# Designing a minibinder against an Actinoplanes I36 protein

A tryptophan sits on a loop of our target, a peptidase inhibitor family I36 protein from Actinoplanes. Its broad aromatic ring offers a binder a nonpolar surface beside a set of strands and several charged side chains. We begin with an 82-residue minibinder, made of a short strand and three helices, and change it step by step. All structures and binding effects here are predicted by computer rather than measured in a lab.

Target sequence: MSQVSSTARWVRAAAVTGLASSAVLFATSAPASANTNFNGTCEPSESCIWQGDIWEIAGWDYEGTDTNLSNNYYPRTGALVDNNSRGLTSRGSSCTAAWGNNYGSISNSTKVIRIVPGGVGRTLIDTTYDRVMSTHTWSC

Starting binder: EEDVSEDEDERRFLQRLFELQDEANEVAKNLDPREREEFEREFFKIMRRIVRSNRQRNEEETERLFREARDVIEKYRKKLRN

Backbone model:
């Protein structure tokens, strides 16, 4: 159960998106919803990405924006998250979770999945979105 | 680009899974580390079986597995009271 949260979702999101000013990162203000146990759980207000289909193999969760998944690793398997997901879930309450296939702003991506509040999740298996996700953002 | 908001049956199913997970997490955070690891391993296996059973449209097995998951949660919750 020891997990390296060095990719700490809300802290990293603040660092990545706040280069000129760190004061306006919406996801960095998500309180105490961080999950320190990544054995396949997805906490309220988190978006989650799955190495297999939803709830399969390994999961990782995002309280905030992470525009570069290439430094995130599924804790249960050690596999890279970038370009290595087959399922998405979101427990956003008021903001839309957006996932895209290119690093950076969601506008850089040519393949985008949005999960509106209440939308909860999507399998990517056998779609053009399978194993392509590289960025996650929140749209409020 | 795809907007995911409109499959009501899948939405309700996933919401049931999230509610179940939330209950399990409340129990797990109060267990000692060894019992937490055992509980989370057992519970995660059942969660994966629920998802697969639902995908196979096996409603009877899916409901049985939801009951099994709640039984496991209750088993460990009772340890906290004793």
């Amino acid at each position: 159960m020891s997990q390296v949260s060095s990719t700490a979702r809300w802290v990293r999101a603040a660092a990545v998106t706040g280069l000129a000013s760190s004061a306006v990162l919406f996801a960095t203000s998500a309180p105490a919803s961080a999950n320190t146990n990544f054995n396949g759980t997805c906490e309220p207000s988190e978006s989650c990405i799955w190495q297999g289909d939803i709830w399969e193999i390994a999961g990782w969760d995002y309280e905030g924006t992470d525009t570069n998944l290439s430094n995130n690793y599924y804790p249960r398997t050690g596999a890279l998250v970038d370009n290595n997901s087959r399922g998405l879930t979101s427990r956003g309450s008021s903001c839309t979770a957006a996932w895209g296939n290119n690093y950076g702003s969601i506008s850089n991506s040519t393949k985008v999945i949005r999960i509106v509040p209440g939308g909860v999740g999507r399998t990517l298996i056998d779609t053009t979105y399978d194993r392509v996700m590289s960025t996650h953002t929140w749209s409020c | 680009e795809e907007d995911v908001s409109e499959d009501e049956d899948e939405r309700r199913f996933l919401q049931r899974l999230f509610e179940l997970q939330d209950e399990a997490n409340e129990v797990a955070k109060n267990l000692d580390p060894r019992e937490r690891e055992e509980f989370e391993r057992e519970f995660f296996k059942i969660m994966r079986r629920i998802v697969r059973s639902n995908r196979q449209r096996n409603e009877e097995e899916t409901e049985r597995l939801f009951r099994e998951a709640r039984d496991v949660i209750e088993k460990y919750r009772k340890k906290l009271r004793n």

In the starting model, the binder's strand pairs with the target's backbone at Val112 and Arg114, while its first two helices meet around that tryptophan, Trp55. Each step is compared with the parent sequence, the best design up to that point.

## Step 1: Gln21His, Asp22Leu and Arg36Val

What happens when two neighbors in the first helix change along with a residue in the second?

Prediction: The trio is predicted to impair binding, and the parent stays.

In the parent, binder Gln21 lies against target Thr41 and Trp55 and hydrogen-bonds to the Cys42 backbone. Binder Asp22 forms a salt bridge with target Arg91, while binder Arg36 has no lasting partner. The variant cannot be placed reliably. Leucine cannot keep the salt bridge, a plausible cost, but the changes are not tested separately.

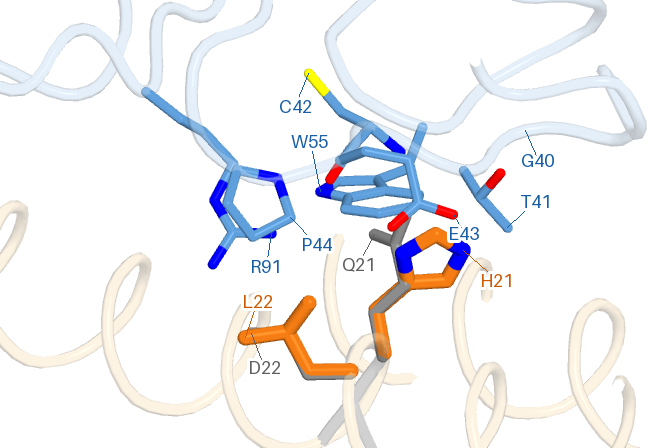
Gln21His and Asp22Leu on the earlier pose near target Cys42, Trp55 and Arg91, with old side chains gray, new ones orange and target residues blue. Throughout, dashed lines are the polar contacts of just the one model drawn; some don't hold up in repeat predictions, and the text doesn't count them.

## Step 2: Ser5Asn

Does a larger polar side chain suit the binder's strand?

Prediction: Predicted affinity is about the same, so the serine remains.

Binder Ser5 only grazes target Val116. After a shift in pose, asparagine grazes target Arg122 instead. Neither side chain appears to contribute much.

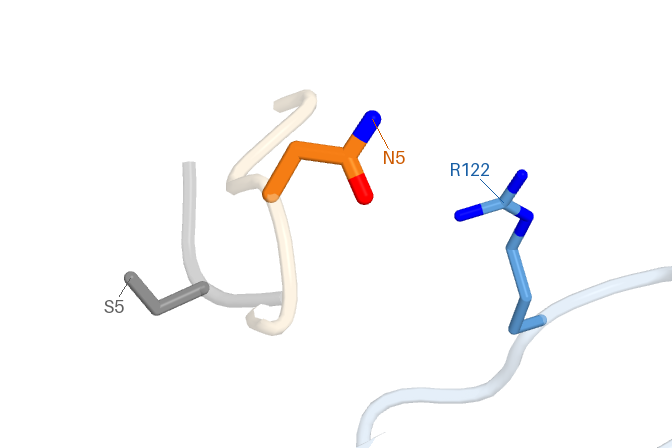
Ser5Asn beside target Arg122, with the old binder laid onto the new pose.

## Step 3: Glu40Ser

What if a glutamate in the second helix shrinks to serine?

Prediction: The change is predicted to leave binding much as it is, and is not kept.

Binder Glu40 hydrogen-bonds to target Asn39, whereas serine rests against target Phe38. The pose moves, bringing binder Ala24, Asn25 and Ala28 onto that ring too. The new packing may offset the lost bond.

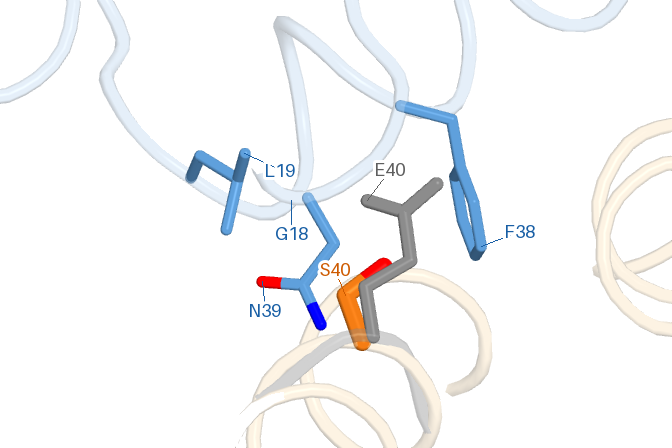
Glu40Ser near target Phe38 and Asn39, with the old binder laid onto the new pose.

## Step 4: Phe18Lys

Can lysine stand in for an aromatic residue in the first helix?

Prediction: This variant is predicted to bind worse and is dropped.

Binder Phe18 nestles among target Cys42, Trp55, Thr89 and Arg91. With lysine, no dependable binding arrangement emerges. The likely costs are losing a flat, nonpolar ring and putting a positive charge beside the target's arginine.

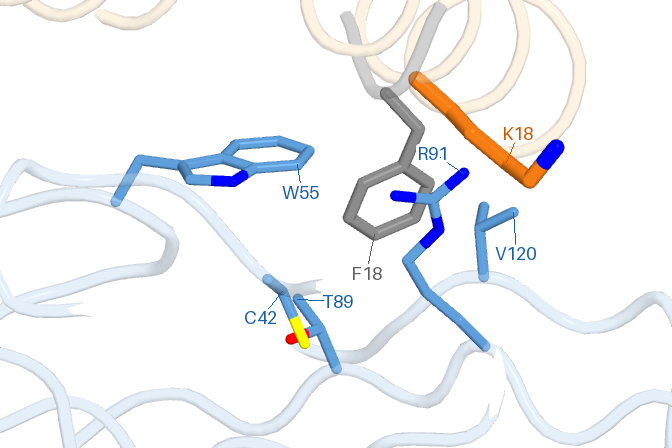
Phe18Lys among target Cys42, Trp55, Thr89 and Arg91.

## Step 5: Arg11Met, Phe18Gly and Asp22Ile

How does the first helix respond to three changes along its length?

Prediction: Predicted affinity is lower, so we keep the parent.

The parent's Arg11 leans on target Val120, its Phe18 sits by target Trp55, and its Asp22 pairs with target Arg91. The variant's placement is uncertain. Glycine removes the ring and tends to loosen helices, while isoleucine has no charge to offer. Either could contribute.

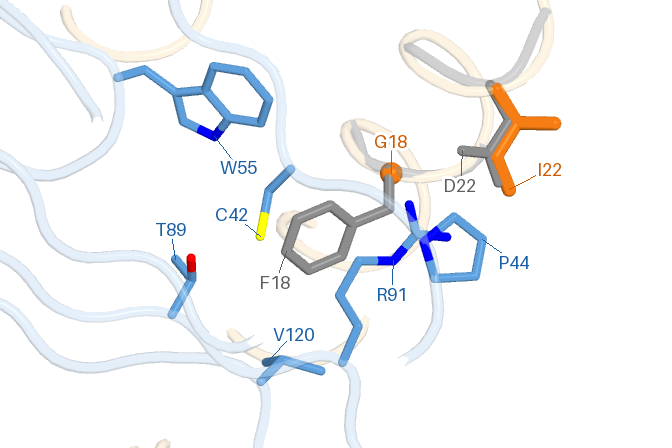
Phe18Gly and Asp22Ile on the earlier pose, near target Trp55, Thr89 and Arg91.

## Step 6: Arg11Leu, Phe18Leu and Arg55Ile

What do branched nonpolar side chains do in the first two helices?

Prediction: Together they are predicted to impair binding, and none is retained.

Besides altering the residues that meet target Val120 and Trp55, this removes binder Arg55, which forms salt bridges with target Asp53 and Glu56. The model settles on no clear complex. Isoleucine cannot complement those acids, and leucine may cover less surface than phenylalanine.

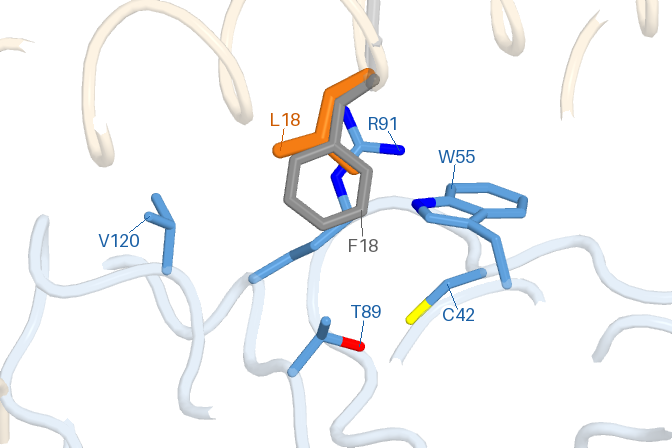
Phe18Leu on the earlier pose, near target Cys42, Trp55 and Arg91.

## Step 7: Ser5Val, Glu40Ile and Thr62Val

What comes of nonpolar replacements in the strand and the second and third helices?

Prediction: Predicted affinity hardly moves, and the parent stands.

Binder Val5 skims target Val116, as serine does, and position 62 has no regular target contact in either form. Binder Ile40 trades the hydrogen bond to target Asn39 for packing on Phe38 as the pose shifts. The added hydrophobicity brings no evident net gain.

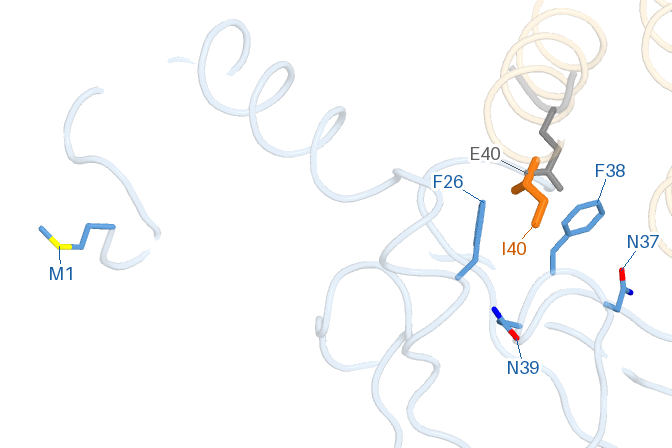
Glu40Ile near target Phe38 and Asn39.

## Step 8: Leu14Val, Leu17Val and Glu40Ile

What if two first-helix leucines become valines alongside an isoleucine at position 40?

Prediction: The combination is predicted to bind worse and is set aside.

Binder Leu14 reaches target Ile54, Val120 and Gly121, and binder Leu17 touches target Trp55. The variant has no trustworthy placement. Since Glu40Ile is tolerated in step 7, suspicion falls on the valines, which are shorter and less suited to a helix.

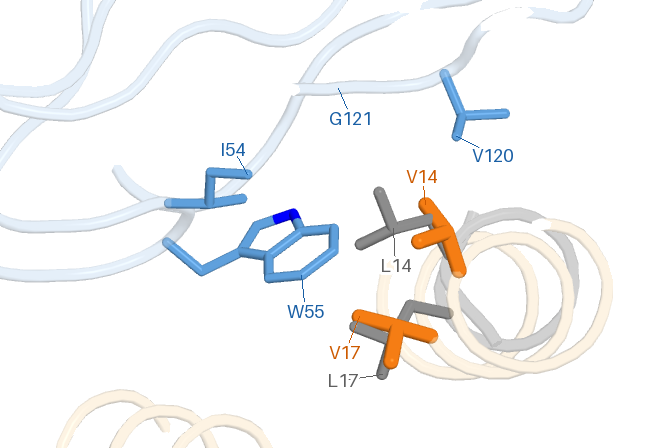
Leu14Val and Leu17Val facing target Ile54, Trp55, Val120 and Gly121.

## Step 9: Gln15Met, Leu17Tyr and Arg52Gln

How do methionine and tyrosine in the first helix fare with glutamine in the second?

Prediction: Predicted affinity is lower, leaving the parent in place.

In the parent, binder Gln15 brushes target Val120, Leu17 meets target Trp55, and Arg52 makes a salt bridge with target Glu56. How the variant would dock is unclear. Tyrosine may crowd the tryptophan, and glutamine gives up the charge pair.

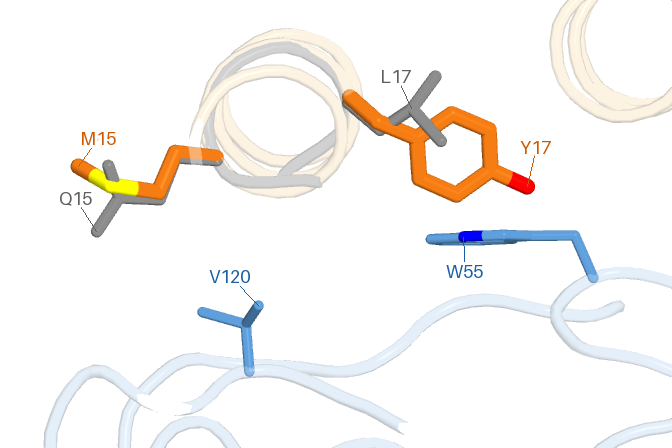
Leu17Tyr and Gln15Met on the earlier pose, beside target Trp55 and Val120.

## Step 10: Glu40Lys

Does reversing a charge in the second helix matter?

Prediction: The variant is predicted to bind about as well as the parent, which we keep.

Lysine gives up the hydrogen bond to target Asn39 and lies against target Phe38, joined in a shifted pose by binder Ala24, Phe39 and Phe43. With serine also tolerated, position 40 seems to have little charge preference.

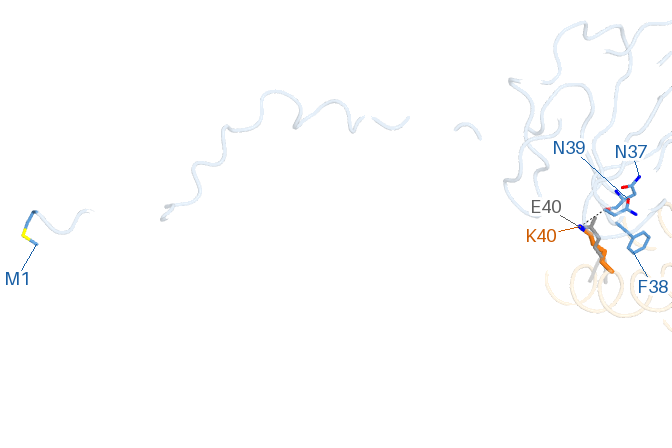
Glu40Lys beside target Phe38 and Asn39.

## Step 11: Glu2Asp, Asp22Phe and Glu40His

What follows from replacing an acid in the strand and in each of the first two helices?

Prediction: These changes are predicted to impair binding and are discarded.

Binder Glu2 pairs its backbone with target Val112 and Arg114, and its charge with Arg122. Binder Asp22 and Glu40 engage target Arg91 and Asn39. No convincing complex forms in the model. Losing the Arg91 salt bridge is again a candidate explanation, though not an isolated one.

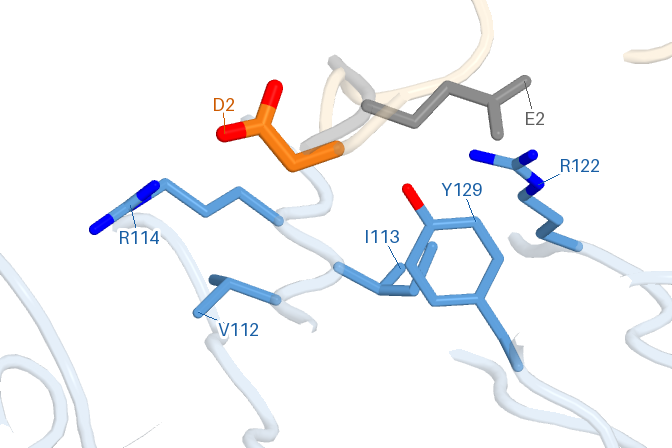
Glu2Asp near target Val112, Arg114 and Arg122.

## Step 12: Phe18Arg

Can arginine, with its flat tip, replace the first-helix phenylalanine?

Prediction: Arginine is predicted to bind worse, so phenylalanine stays.

The ring's contacts with target Cys42, Trp55, Thr89 and Arg91 give way to an unresolved pose. Like lysine, arginine would bring positive charge toward Arg91. Both single changes suggest that this spot prefers an uncharged ring.

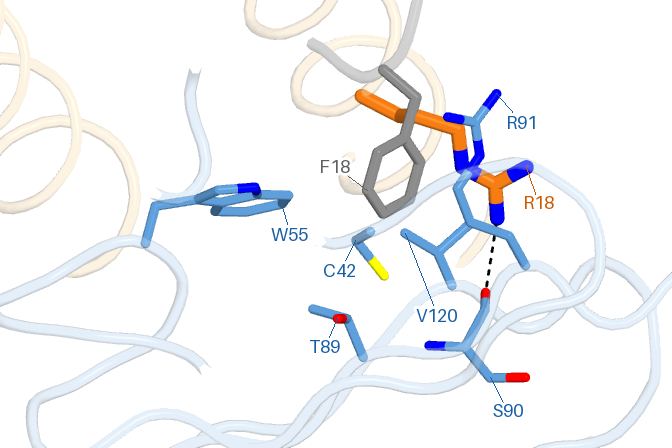
Phe18Arg among target Cys42, Trp55, Thr89 and Arg91.

## Step 13: Leu14Phe

What does an aromatic ring do one turn earlier in that helix?

Prediction: Predicted affinity is much higher, and this variant becomes the parent sequence.

Binder Phe14 meets the same target residues as leucine: Ile54, Val120 and Gly121. The larger ring probably fills this nonpolar patch more completely, helped by glycine's lack of a side chain. The pose also adjusts. Binder Val4 reaches target Val120, binder Phe44 reaches target Thr41, and binder Arg48 hydrogen-bonds to the backbone of target Trp55.

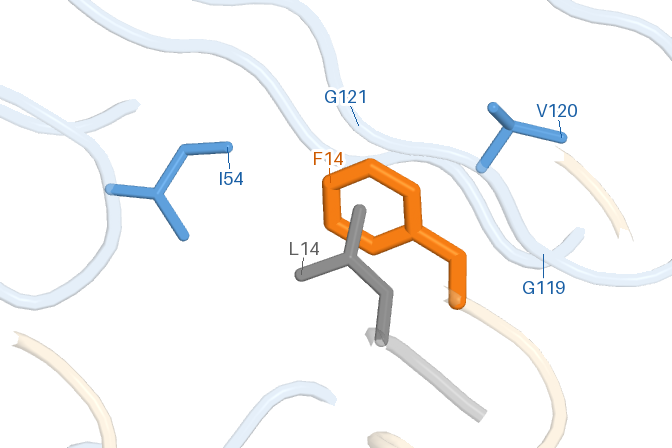
Leu14Phe against target Ile54, Val120 and Gly121.

## Step 14: Glu1Gln, Glu2Asp and Glu37Asp

How do conservative changes at the N-terminus and in the second helix play out?

Prediction: The set is predicted to improve binding, and all three carry forward.

Binder Gln1 keeps a backbone hydrogen bond to target Tyr129, adds backbone pairing with Val112, and touches Thr110 and Lys111. Binder Asp2 exchanges its backbone bond to target Arg114 for a salt bridge. Binder Asp3 now pairs with the target strand and attracts Arg122, while binder Val4 loses its backbone bond. Binder Asp37, previously without a steady partner, just reaches target Asn35 and Asn37.

The strand appears to slip into a more favorable register, though no single change can claim the gain.

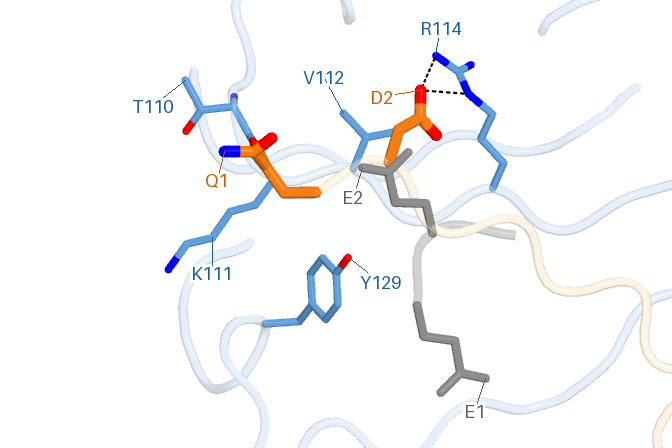
Glu1Gln and Glu2Asp near target Thr110, Val112 and Arg114, with the old binder laid onto the new pose.

## Step 15: Phe44Asn, Arg48Ala and Val51Leu

What if two second-helix side chains shrink while another grows?

Prediction: This design is predicted to bind better and becomes the new parent.

Binder Phe44 lies across target Asn39, Gly40, Thr41 and Trp55, while asparagine makes only glancing contact. Binder Ala48 still touches target Glu56 but loses arginine's contacts with Phe38 and Trp55. Binder Leu51 extends valine's packing on target Trp55 to Ile54.

In the shifted pose, binder Phe14 reaches target Trp55 and binder Asp37 pairs with target Arg76, although binder Gln21 lets go of target Cys42. Less bulk may let the helices settle better, but the credit belongs to the set.

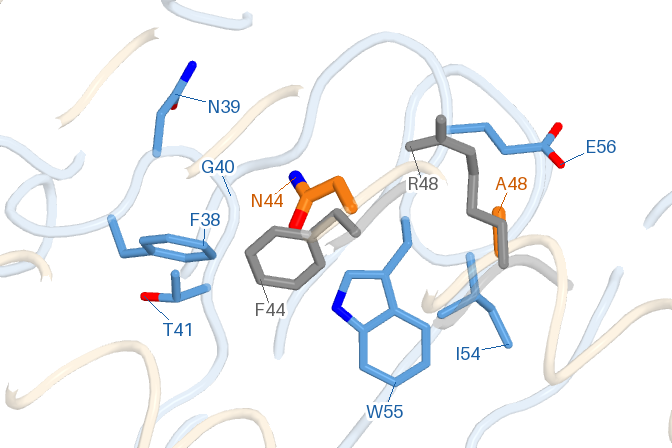
Arg48Ala and Phe44Asn near target Asn39, Trp55 and Glu56.

## Step 16: Arg11Leu

Does leucine suit this early position in the first helix?

Prediction: Predicted affinity is essentially unchanged, so arginine stays.

Binder Arg11 rests on target Gly118 and Val120. Leucine touches Val116, Gly119 and Val120, while binder Phe14 loses contact with target Ile54. The position seems to offer packing that either side chain can supply.

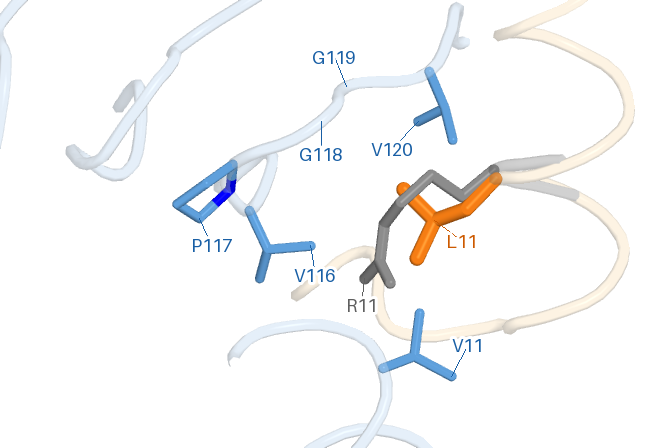
Arg11Leu near target Val116, Gly119 and Val120, with the old binder laid onto the new pose.

## Step 17: Arg11Ser, Phe14Leu and Arg36Ile

What happens with two smaller first-helix residues and an isoleucine in the second helix?

Prediction: The variant is predicted to bind far worse and is rejected.

The parent's Phe14 spans target Ile54, Trp55, Val120 and Gly121, with its Arg11 also on Val120 and its Arg36 lacking a steady partner. The variant cannot be positioned with any certainty. Undoing step 13 is the likeliest cause, though serine's short reach may add to it.

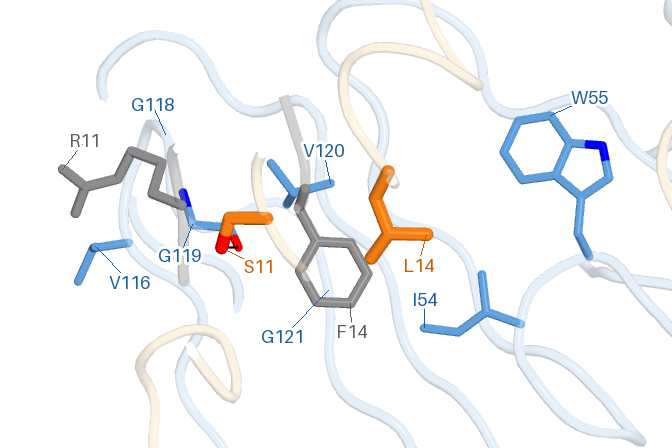
Phe14Leu and Arg11Ser facing target Ile54, Trp55, Val120 and Gly121.

## Step 18: Gln21Arg, Asp37Asn and Arg55Leu

What does rearranging the charges on the first two helices do?

Prediction: Predicted affinity is much lower, and the parent is retained.

Binder Arg21 touches target Trp55 but lacks glutamine's hydrogen bond to it and contact with Thr41. Binder Asn37 loses the salt bridge to target Arg76, and binder Leu55 loses both the bridge to target Asp53 and contact with Thr123. New contacts at the binder's N-terminus apparently cannot offset these combined losses.

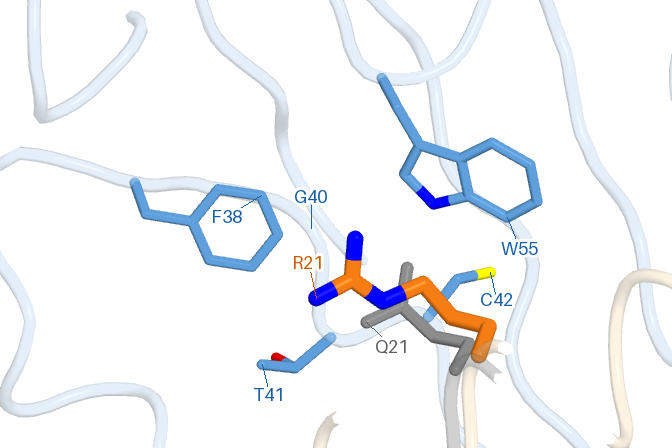
Gln21Arg near target Thr41 and Trp55.

## The resulting design

The best design comes from step 15. It carries Glu1Gln, Glu2Asp, Leu14Phe, Glu37Asp, Phe44Asn, Arg48Ala and Val51Leu, and is predicted to bind far better than the start, with a confidently modelled interface.

Final binder: QDDVSEDEDERRFFQRLFELQDEANEVAKNLDPRERDEFEREFNKIMARILRSNRQRNEEETERLFREARDVIEKYRKKLRN

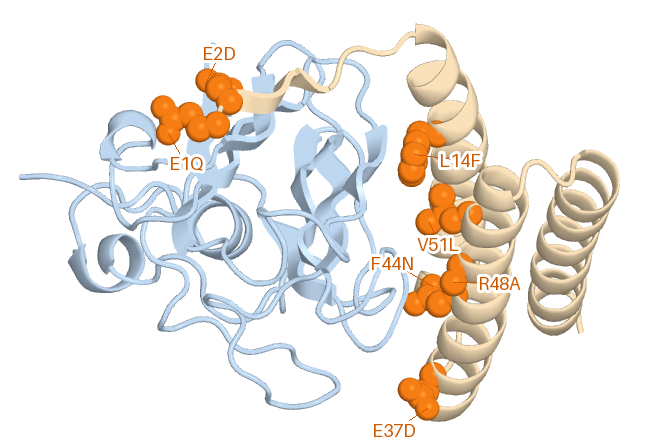
The final complex, with the target pale blue, the binder pale orange and side chains that differ from the start as orange spheres.

## What this target wants

The predictions favor a nonpolar center. The clearest evidence is for phenylalanine at binder position 14, over target Ile54, Trp55, Val120 and Gly121, and at position 18, beside target Thr89 and Arg91. Binder Leu17, Met47 and Leu51 complete the packing around the tryptophan, and binder Gln21 hydrogen-bonds to it.

Around that center, the favored design pairs its strand with target Val112 and Arg114 and matches the surrounding charges. Binder aspartates 2, 3, 22 and 37 meet target Arg114, Arg122, Arg91 and Arg76, respectively, while binder Arg52 and Arg55 meet target Glu56 and Asp53. Smaller residues at binder positions 44 and 48 are favored in combination with Leu51. Support for these features comes from modelled contacts and grouped changes, so it is less direct.

Binder positions 5, 11 and 40 tolerate some variety. The predictions argue against a positive charge at 18, a smaller side chain at 14 and, more tentatively, nonpolar replacements for the salt-bridging residues at 22 and 55.